Side-chain replacements in a minibinder modelled against a Streptomyces DUF4873 domain-containing protein

Target sequence: MSTYQGPATFLVDGVGNATEAELQARASGDGKSWSGWIEASPDVFWKAYRGEELRLRMPDGREGRVVVSDVDPTGFLKVTGGGPAPF

Starting binder sequence: MSEVDRELVELIEEMIEGIEFFRYVLRAVRERIERDGPTPRVLNYLESTIRFFRDKLRDWPERLRAIRARRAARAAA

The modelled site on the DUF4873 protein had two parts. A helical face presented P42, D43, the aromatic residues F45, W46 and Y49, and the basic R50. Beside it, a strand and loop running from D70 to F76 presented the acidic D70 and D72 along with V71, P73 and T74. The 77-residue binder lay across both parts with two helices.

All structures and binding effects described here came from computational prediction, and none was measured in a laboratory. Each variant was built on and compared with the parent sequence, meaning the best design up to that point. Replacement positions always refer to the binder.

The first variant replaced E with R at position 17 in helix 1, where the glutamate had rested against target W46 and formed a salt bridge with target R50. It underperformed in silico, and the starting design remained the parent sequence. The arginine only grazed target W46 and Y49. Placing a positive charge near target R50 probably introduced repulsion.

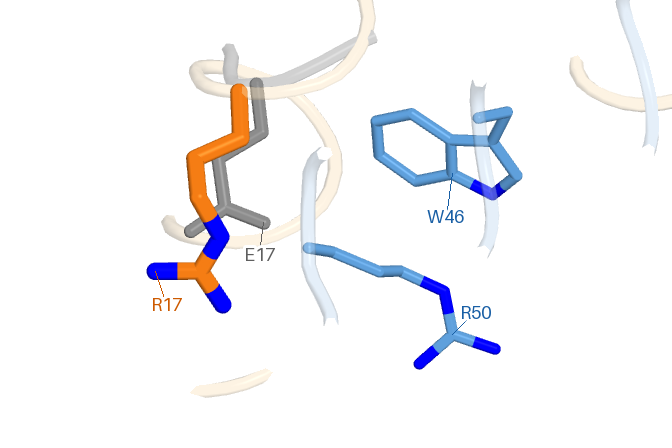
E to R at binder position 17 beside target W46 and R50, with the old side chain in gray, the new one in orange and target residues in blue. The close-ups each come from a single predicted structure, whose polar contacts are dashed; the discussion ignores those that don't recur across predictions.

The next variant combined E to D at position 20, V to Y at 42, S to E at 48 and F to Y at 52. Binder E20 had brushed target Y49, while in helix 2, V42 had met target P73, S48 target P42, and F52 target D43 and W46. Predicted affinity was far lower, and the set was dropped. No reliable binding arrangement emerged. Crowding, or added acidity near target D43, may have contributed.

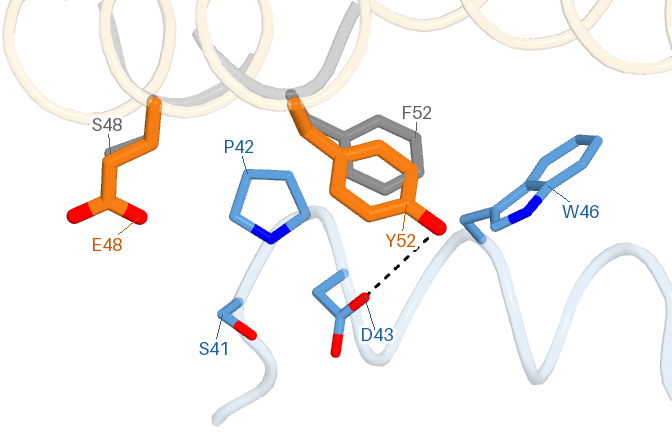
F to Y at binder position 52 and S to E at 48, with target S41, P42, D43 and W46.

F to A at position 21 was tested with S to A at 48 and F to H at 52. Binder F21 had lain against target F45, W46 and Y49, with S48 on target P42 and F52 on target D43 and W46. The combination was predicted to be severely damaging and was discarded. A21 no longer reached target F45, although A48 and H52 kept their partners and other contacts rearranged. Losing both phenyl rings plausibly left the target's aromatic face poorly covered.

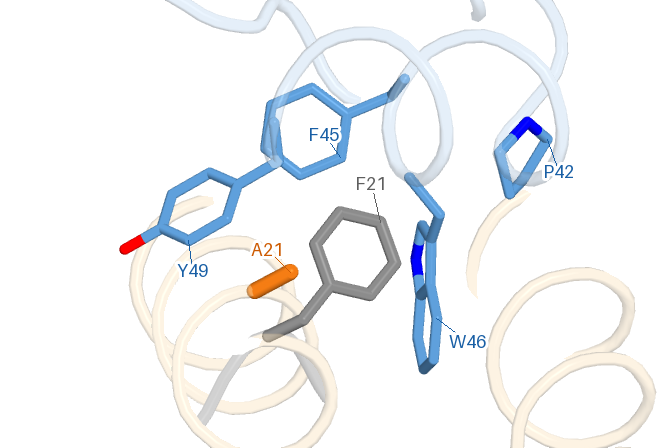
F to A at binder position 21, with target P42, F45, W46 and Y49.

A was replaced with K at position 28 in helix 1, where the alanine had scarcely reached target V71 and P73. This variant outperformed the starting design in silico and became the parent sequence. The lysine formed a salt bridge with target D70 and lay along target V71. Its length and charge apparently suited a strand offering an acid next to a hydrophobic side chain.

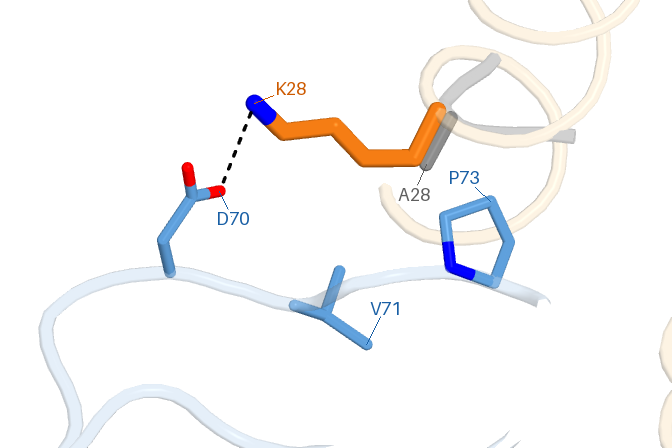
A to K at binder position 28, with target D70, V71 and P73.

E to D at position 14 shortened a helix 1 side chain that had leaned on target W46 and R50 and paired with the charge of R50. Predicted affinity was lower, so the glutamate stayed. The aspartate preserved the salt bridge but lost the packing, and binder E17 also lost touch with target W46. Reach therefore seemed to matter here beyond charge alone.

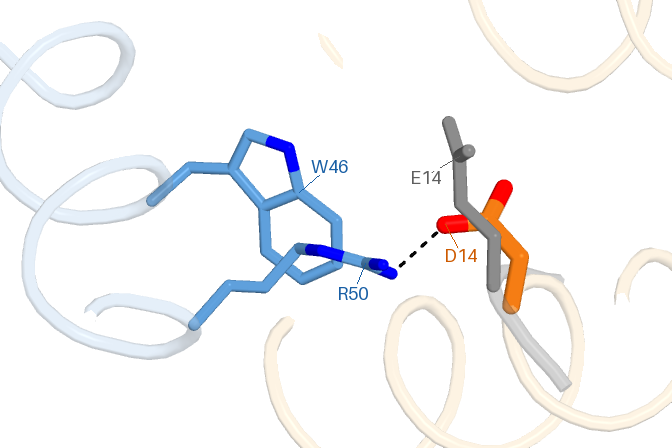
E to D at binder position 14, with target W46 and R50.

Another variant carried M to I at position 15, E to A at 17 and K to Q at 56. Binder M15 had made no consistent target contact, E17 had engaged target W46 and R50, and K56 in helix 2 had rested on target W46. The set was predicted to be tolerated, without a gain, and was not kept. A17 still touched target W46, whereas I15 and Q56 had no steady partner. The salt bridge at position 17 thus appeared dispensable.

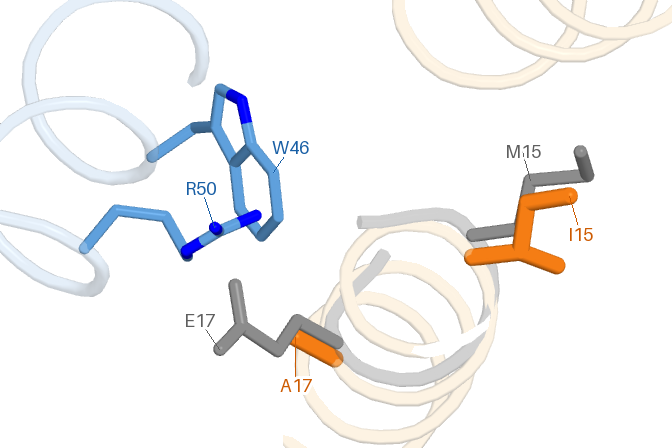
E to A at binder position 17 and M to I at 15, with target W46 and R50.

V to I at position 29 was combined with S to D at 48 and K to Q at 56. The original residues had contacted target P73, P42 and W46, respectively. Predicted affinity was essentially unchanged, and the parent sequence stood. I29 and D48 maintained the proline contacts, while Q56 only skimmed target W46, suggesting some latitude at these positions.

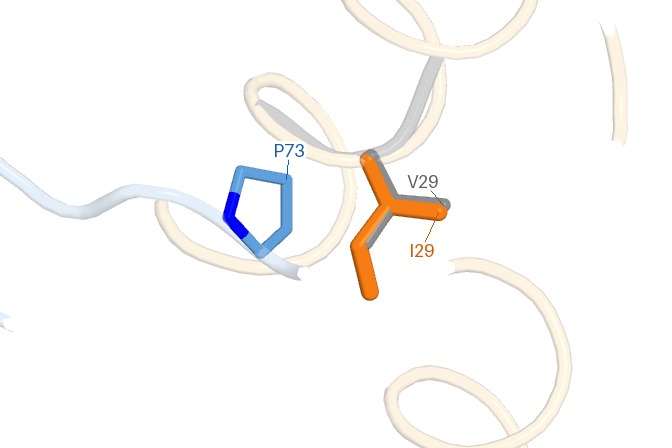
V to I at binder position 29, with target P73.

E to P at position 14 was introduced with R to K at 41 and K to R at 56. Binder E14 had engaged target W46 and R50, R41 had packed against target T74 and hydrogen-bonded to its backbone, and K56 had touched target W46. The variant underperformed by a wide margin in silico and was set aside. P14 made only glancing contacts, K41 kept the packing without the hydrogen bond, and R56 had no steady partner. Proline may have distorted helix 1, but its effect was not isolated.

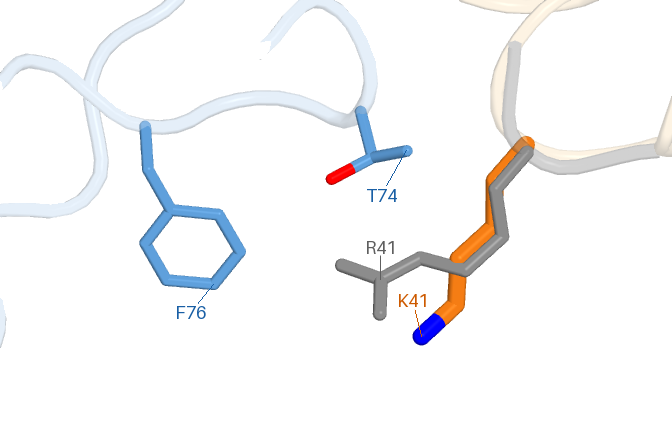
R to K at binder position 41, with target T74 and F76.

R to M at position 41 was then tested alone, replacing the helix 2 arginine that had packed on and hydrogen-bonded to target T74. It was predicted to be tolerated, with no advantage, and was not adopted. Methionine retained only the packing, so neither the charge nor the hydrogen bond appeared necessary.

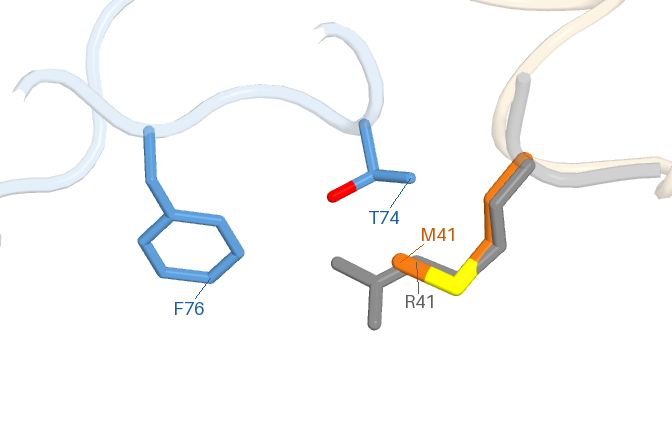
R to M at binder position 41, with target T74 and F76.

The same replacement, R to M, was made at position 32 in helix 1, where the arginine had formed a salt bridge with target D72 and lain against target P73. Predicted affinity fell sharply, and R32 was retained. Methionine still met the proline but could not pair with the aspartate, which pointed to that salt bridge as a major anchor.

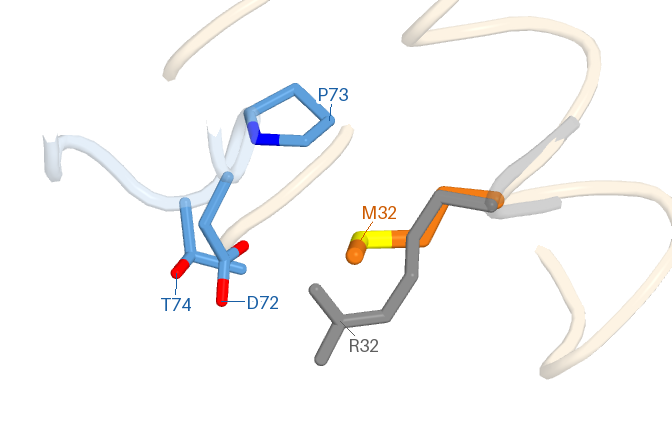
R to M at binder position 32, with target D72, P73 and T74.

The following variant joined E to N at position 17, E to F at 20, R to I at 41 and F to M at 52. Binder E17 had engaged target W46 and R50, E20 had grazed target Y49, R41 had held target T74, and F52 had covered target D43 and W46. It underperformed in silico and was dropped. N17 lost the salt bridge, F20 still hardly reached target Y49, I41 kept only its packing, and M52 kept both partners. Binder Y24 gained a hydrogen bond to target D70, and K28 a contact with target P73. The contacts did not clearly explain the decline.

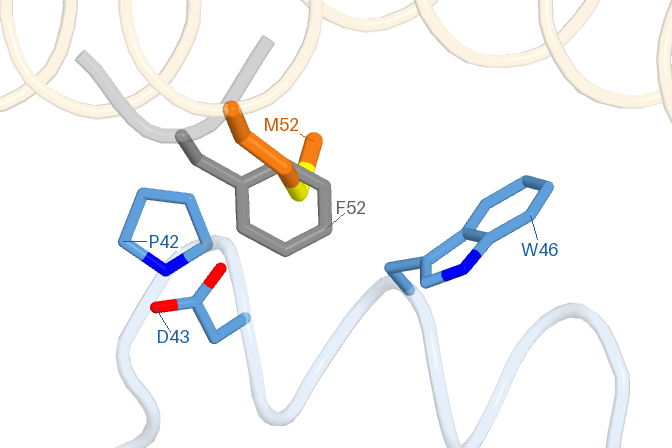
F to M at binder position 52, with target P42, D43 and W46.

E to P at position 14, F to Y at 21 and F to H at 52 altered residues that had all touched target W46, among other partners. The set was predicted to be highly damaging and was rejected. The binder had no dependable placement. A proline within the helix and more polar rings against the aromatic face were both possible causes.

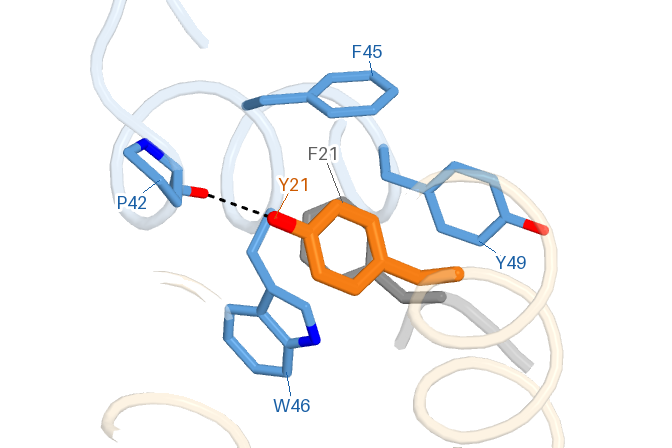
F to Y at binder position 21, with target P42, F45, W46 and Y49.

E to M at position 14 was combined with R to Q at 41, V to N at 42 and F to K at 52. Binder E14 had met target W46 and R50, R41 and V42 had bordered the loop around target T74, and F52 had met target D43 and W46. Predicted affinity was much lower, leaving the parent sequence in place. The complex could not be modelled with confidence. Exchanging a phenyl ring for a charged side chain beside target W46 was one candidate explanation.

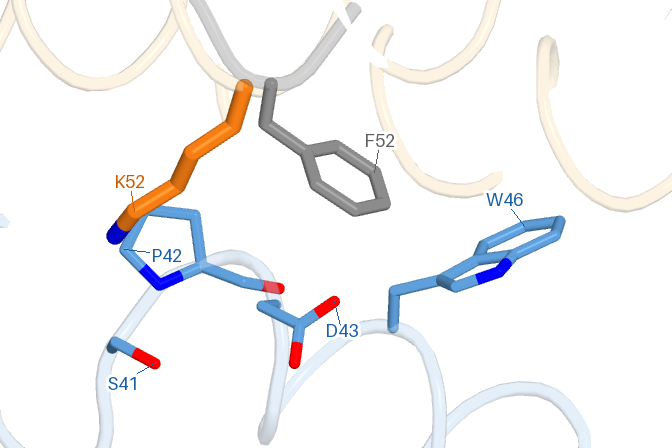
F to K at binder position 52, overlaid on the parent pose, with target S41, P42, D43 and W46.

A further variant carried E to V at position 14, E to T at 20, Y to F at 45 and F to Y at 52. Binder Y45 had spanned target P42, P73, T74 and G75, while E14 and F52 had flanked target W46 and E20 had brushed target Y49. It greatly underperformed in silico and was discarded. With no trustworthy pose, the removal of one ring hydroxyl and the addition of another could not be separated from the two helix 1 changes.

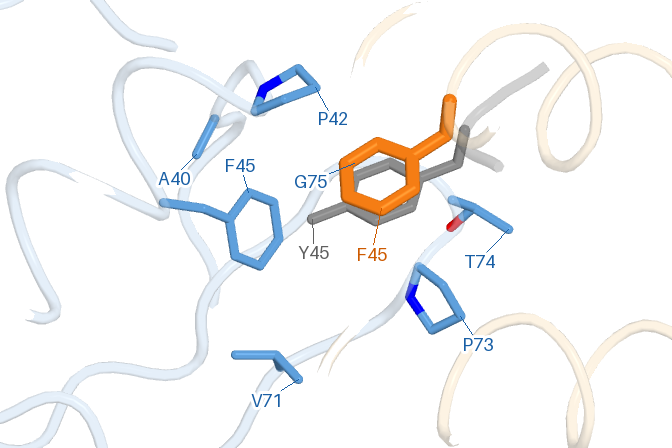
Y to F at binder position 45, with target P42, F45, V71, P73, T74 and G75.

E to R at position 17, F to I at 21, K to A at 28 and K to F at 56 were made together. Binder E17 and K28 had formed salt bridges with target R50 and D70, F21 had covered the aromatic face, and K56 had touched target W46. The combination was predicted to be very damaging and was not kept. Its binding mode was unresolved, but the result agreed with the single replacements, which had disfavored R17 and preferred K28 to alanine.

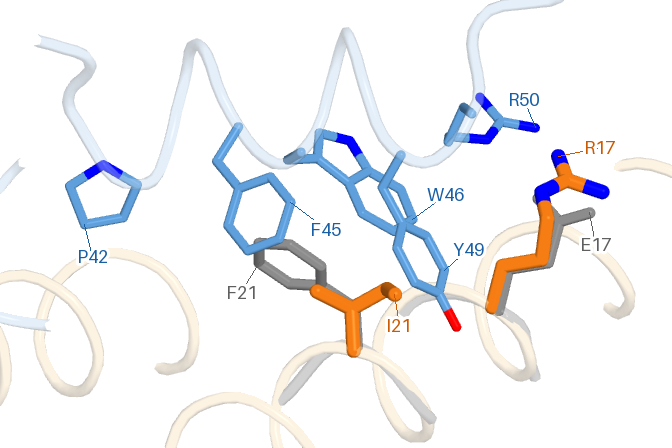
F to I at binder position 21 and E to R at 17, overlaid on the parent pose, with target F45, W46, Y49 and R50.

I to R at position 12 was tested with E to A at 17, S to D at 48 and T to V at 49. Binder I12 had lacked a steady target contact, E17 had engaged target W46 and R50, S48 had rested on target P42, and T49 had only just reached it. Predicted affinity was higher, and all four replacements entered the parent sequence. A17 lay against target R50, D48 and V49 both packed on target P42, and R12 remained off the interface. Binder E14 lost its salt bridge and R41 its hydrogen bond. Because A17 and D48 had appeared in neutral variants, the nonpolar contact of V49 was a plausible contributor, though it was never tested alone.

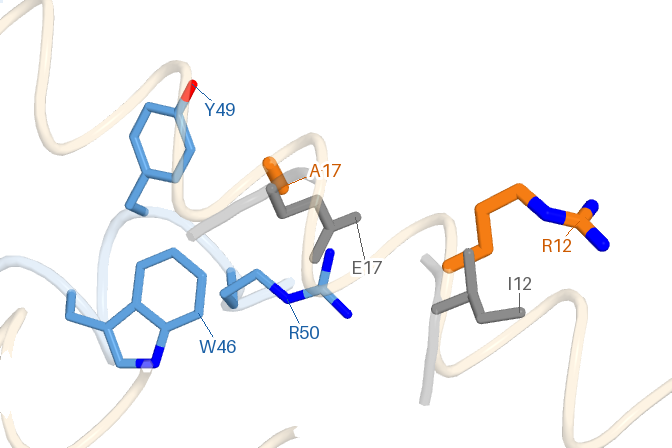
E to A at binder position 17 and I to R at 12, with target W46, Y49 and R50.

I to E at position 16 in helix 1 was combined with P to A at 61 and I to L at 67 in helix 2. None of the original residues had contacted the target consistently. The set was predicted to be advantageous and was carried into the parent sequence. The new residues also stayed off the interface, although binder F52 gained contact with target P42. The benefit may have been indirect, since each new residue generally favors a helix more than the one it replaced.

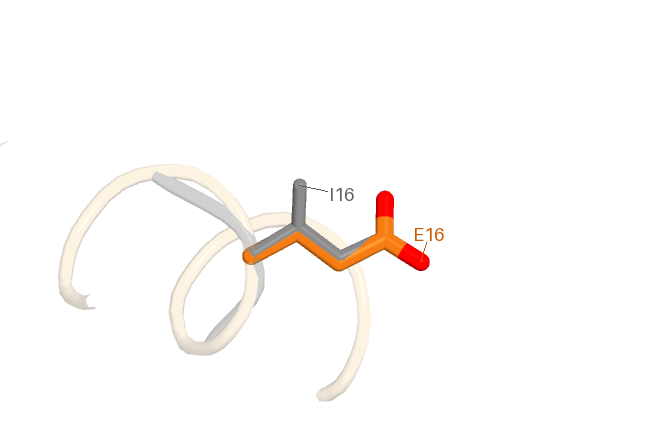
I to E at binder position 16, with no target residue close enough to be drawn.

F to G at position 21 was introduced with K to A at 28, F to Y at 52 and K to E at 56. Binder F21 had covered target F45, W46 and Y49, K28 had paired with target D70, F52 had met target P42, D43 and W46, and K56 had touched target W46. Predicted affinity dropped steeply, and the variant was rejected. No credible pose was obtained, perhaps because a central ring and a salt bridge were removed at once.

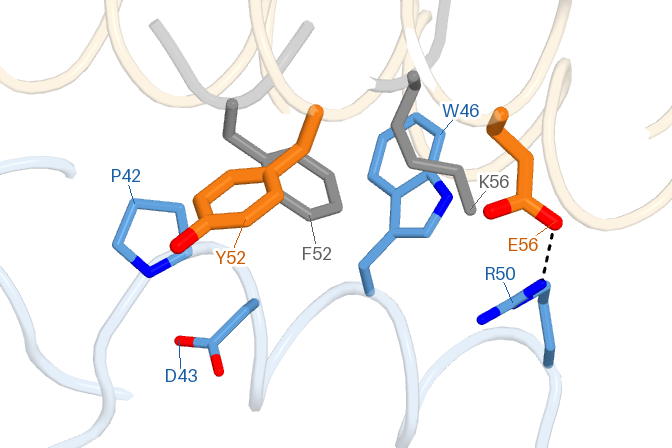
F to Y at binder position 52 and K to E at 56, with target P42, D43, W46 and R50.

The best design overall was therefore the parent sequence carrying R12, E16, A17, K28, D48, V49, A61 and L67. It far outperformed the starting design in silico, and its interface was predicted with confidence.

Final binder sequence: MSEVDRELVELREEMEAGIEFFRYVLRKVRERIERDGPTPRVLNYLEDVIRFFRDKLRDWAERLRALRARRAARAAA

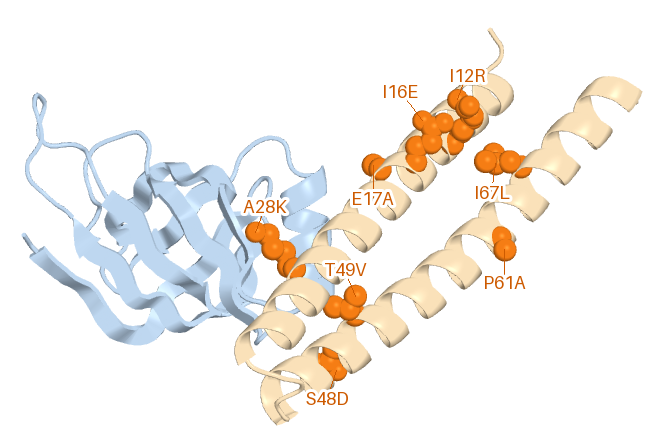
The final complex, with the target in pale blue, the binder in pale orange and side chains that differ from the start as orange spheres.

The predictions favored long basic side chains facing the target's acidic strand, with binder R32 paired to target D72 and binder K28 to target D70. Single replacements supported both. They also favored binder F21 and F52 against the helical face around target W46. Every variant that altered either ring scored lower in silico, although other replacements were always present. Binder Y24, V25, V29 and Y45 completed the modelled cover over target F45, V71 and P73, with Y24 also hydrogen-bonding to target D70, and binder V49 added a small nonpolar contact on target P42.

Near target R50, the predictions preferred glutamate to the shorter aspartate at binder position 14 and accepted alanine at 17. Binder positions 29, 41, 48 and 56 allowed some variation, and helix-favoring residues away from the interface accompanied a predicted gain. The changes they argued against were arginine at 17, loss of the positive charge at 28 or 32 and, less conclusively, proline at 14 or smaller or more polar side chains at 21 and 52.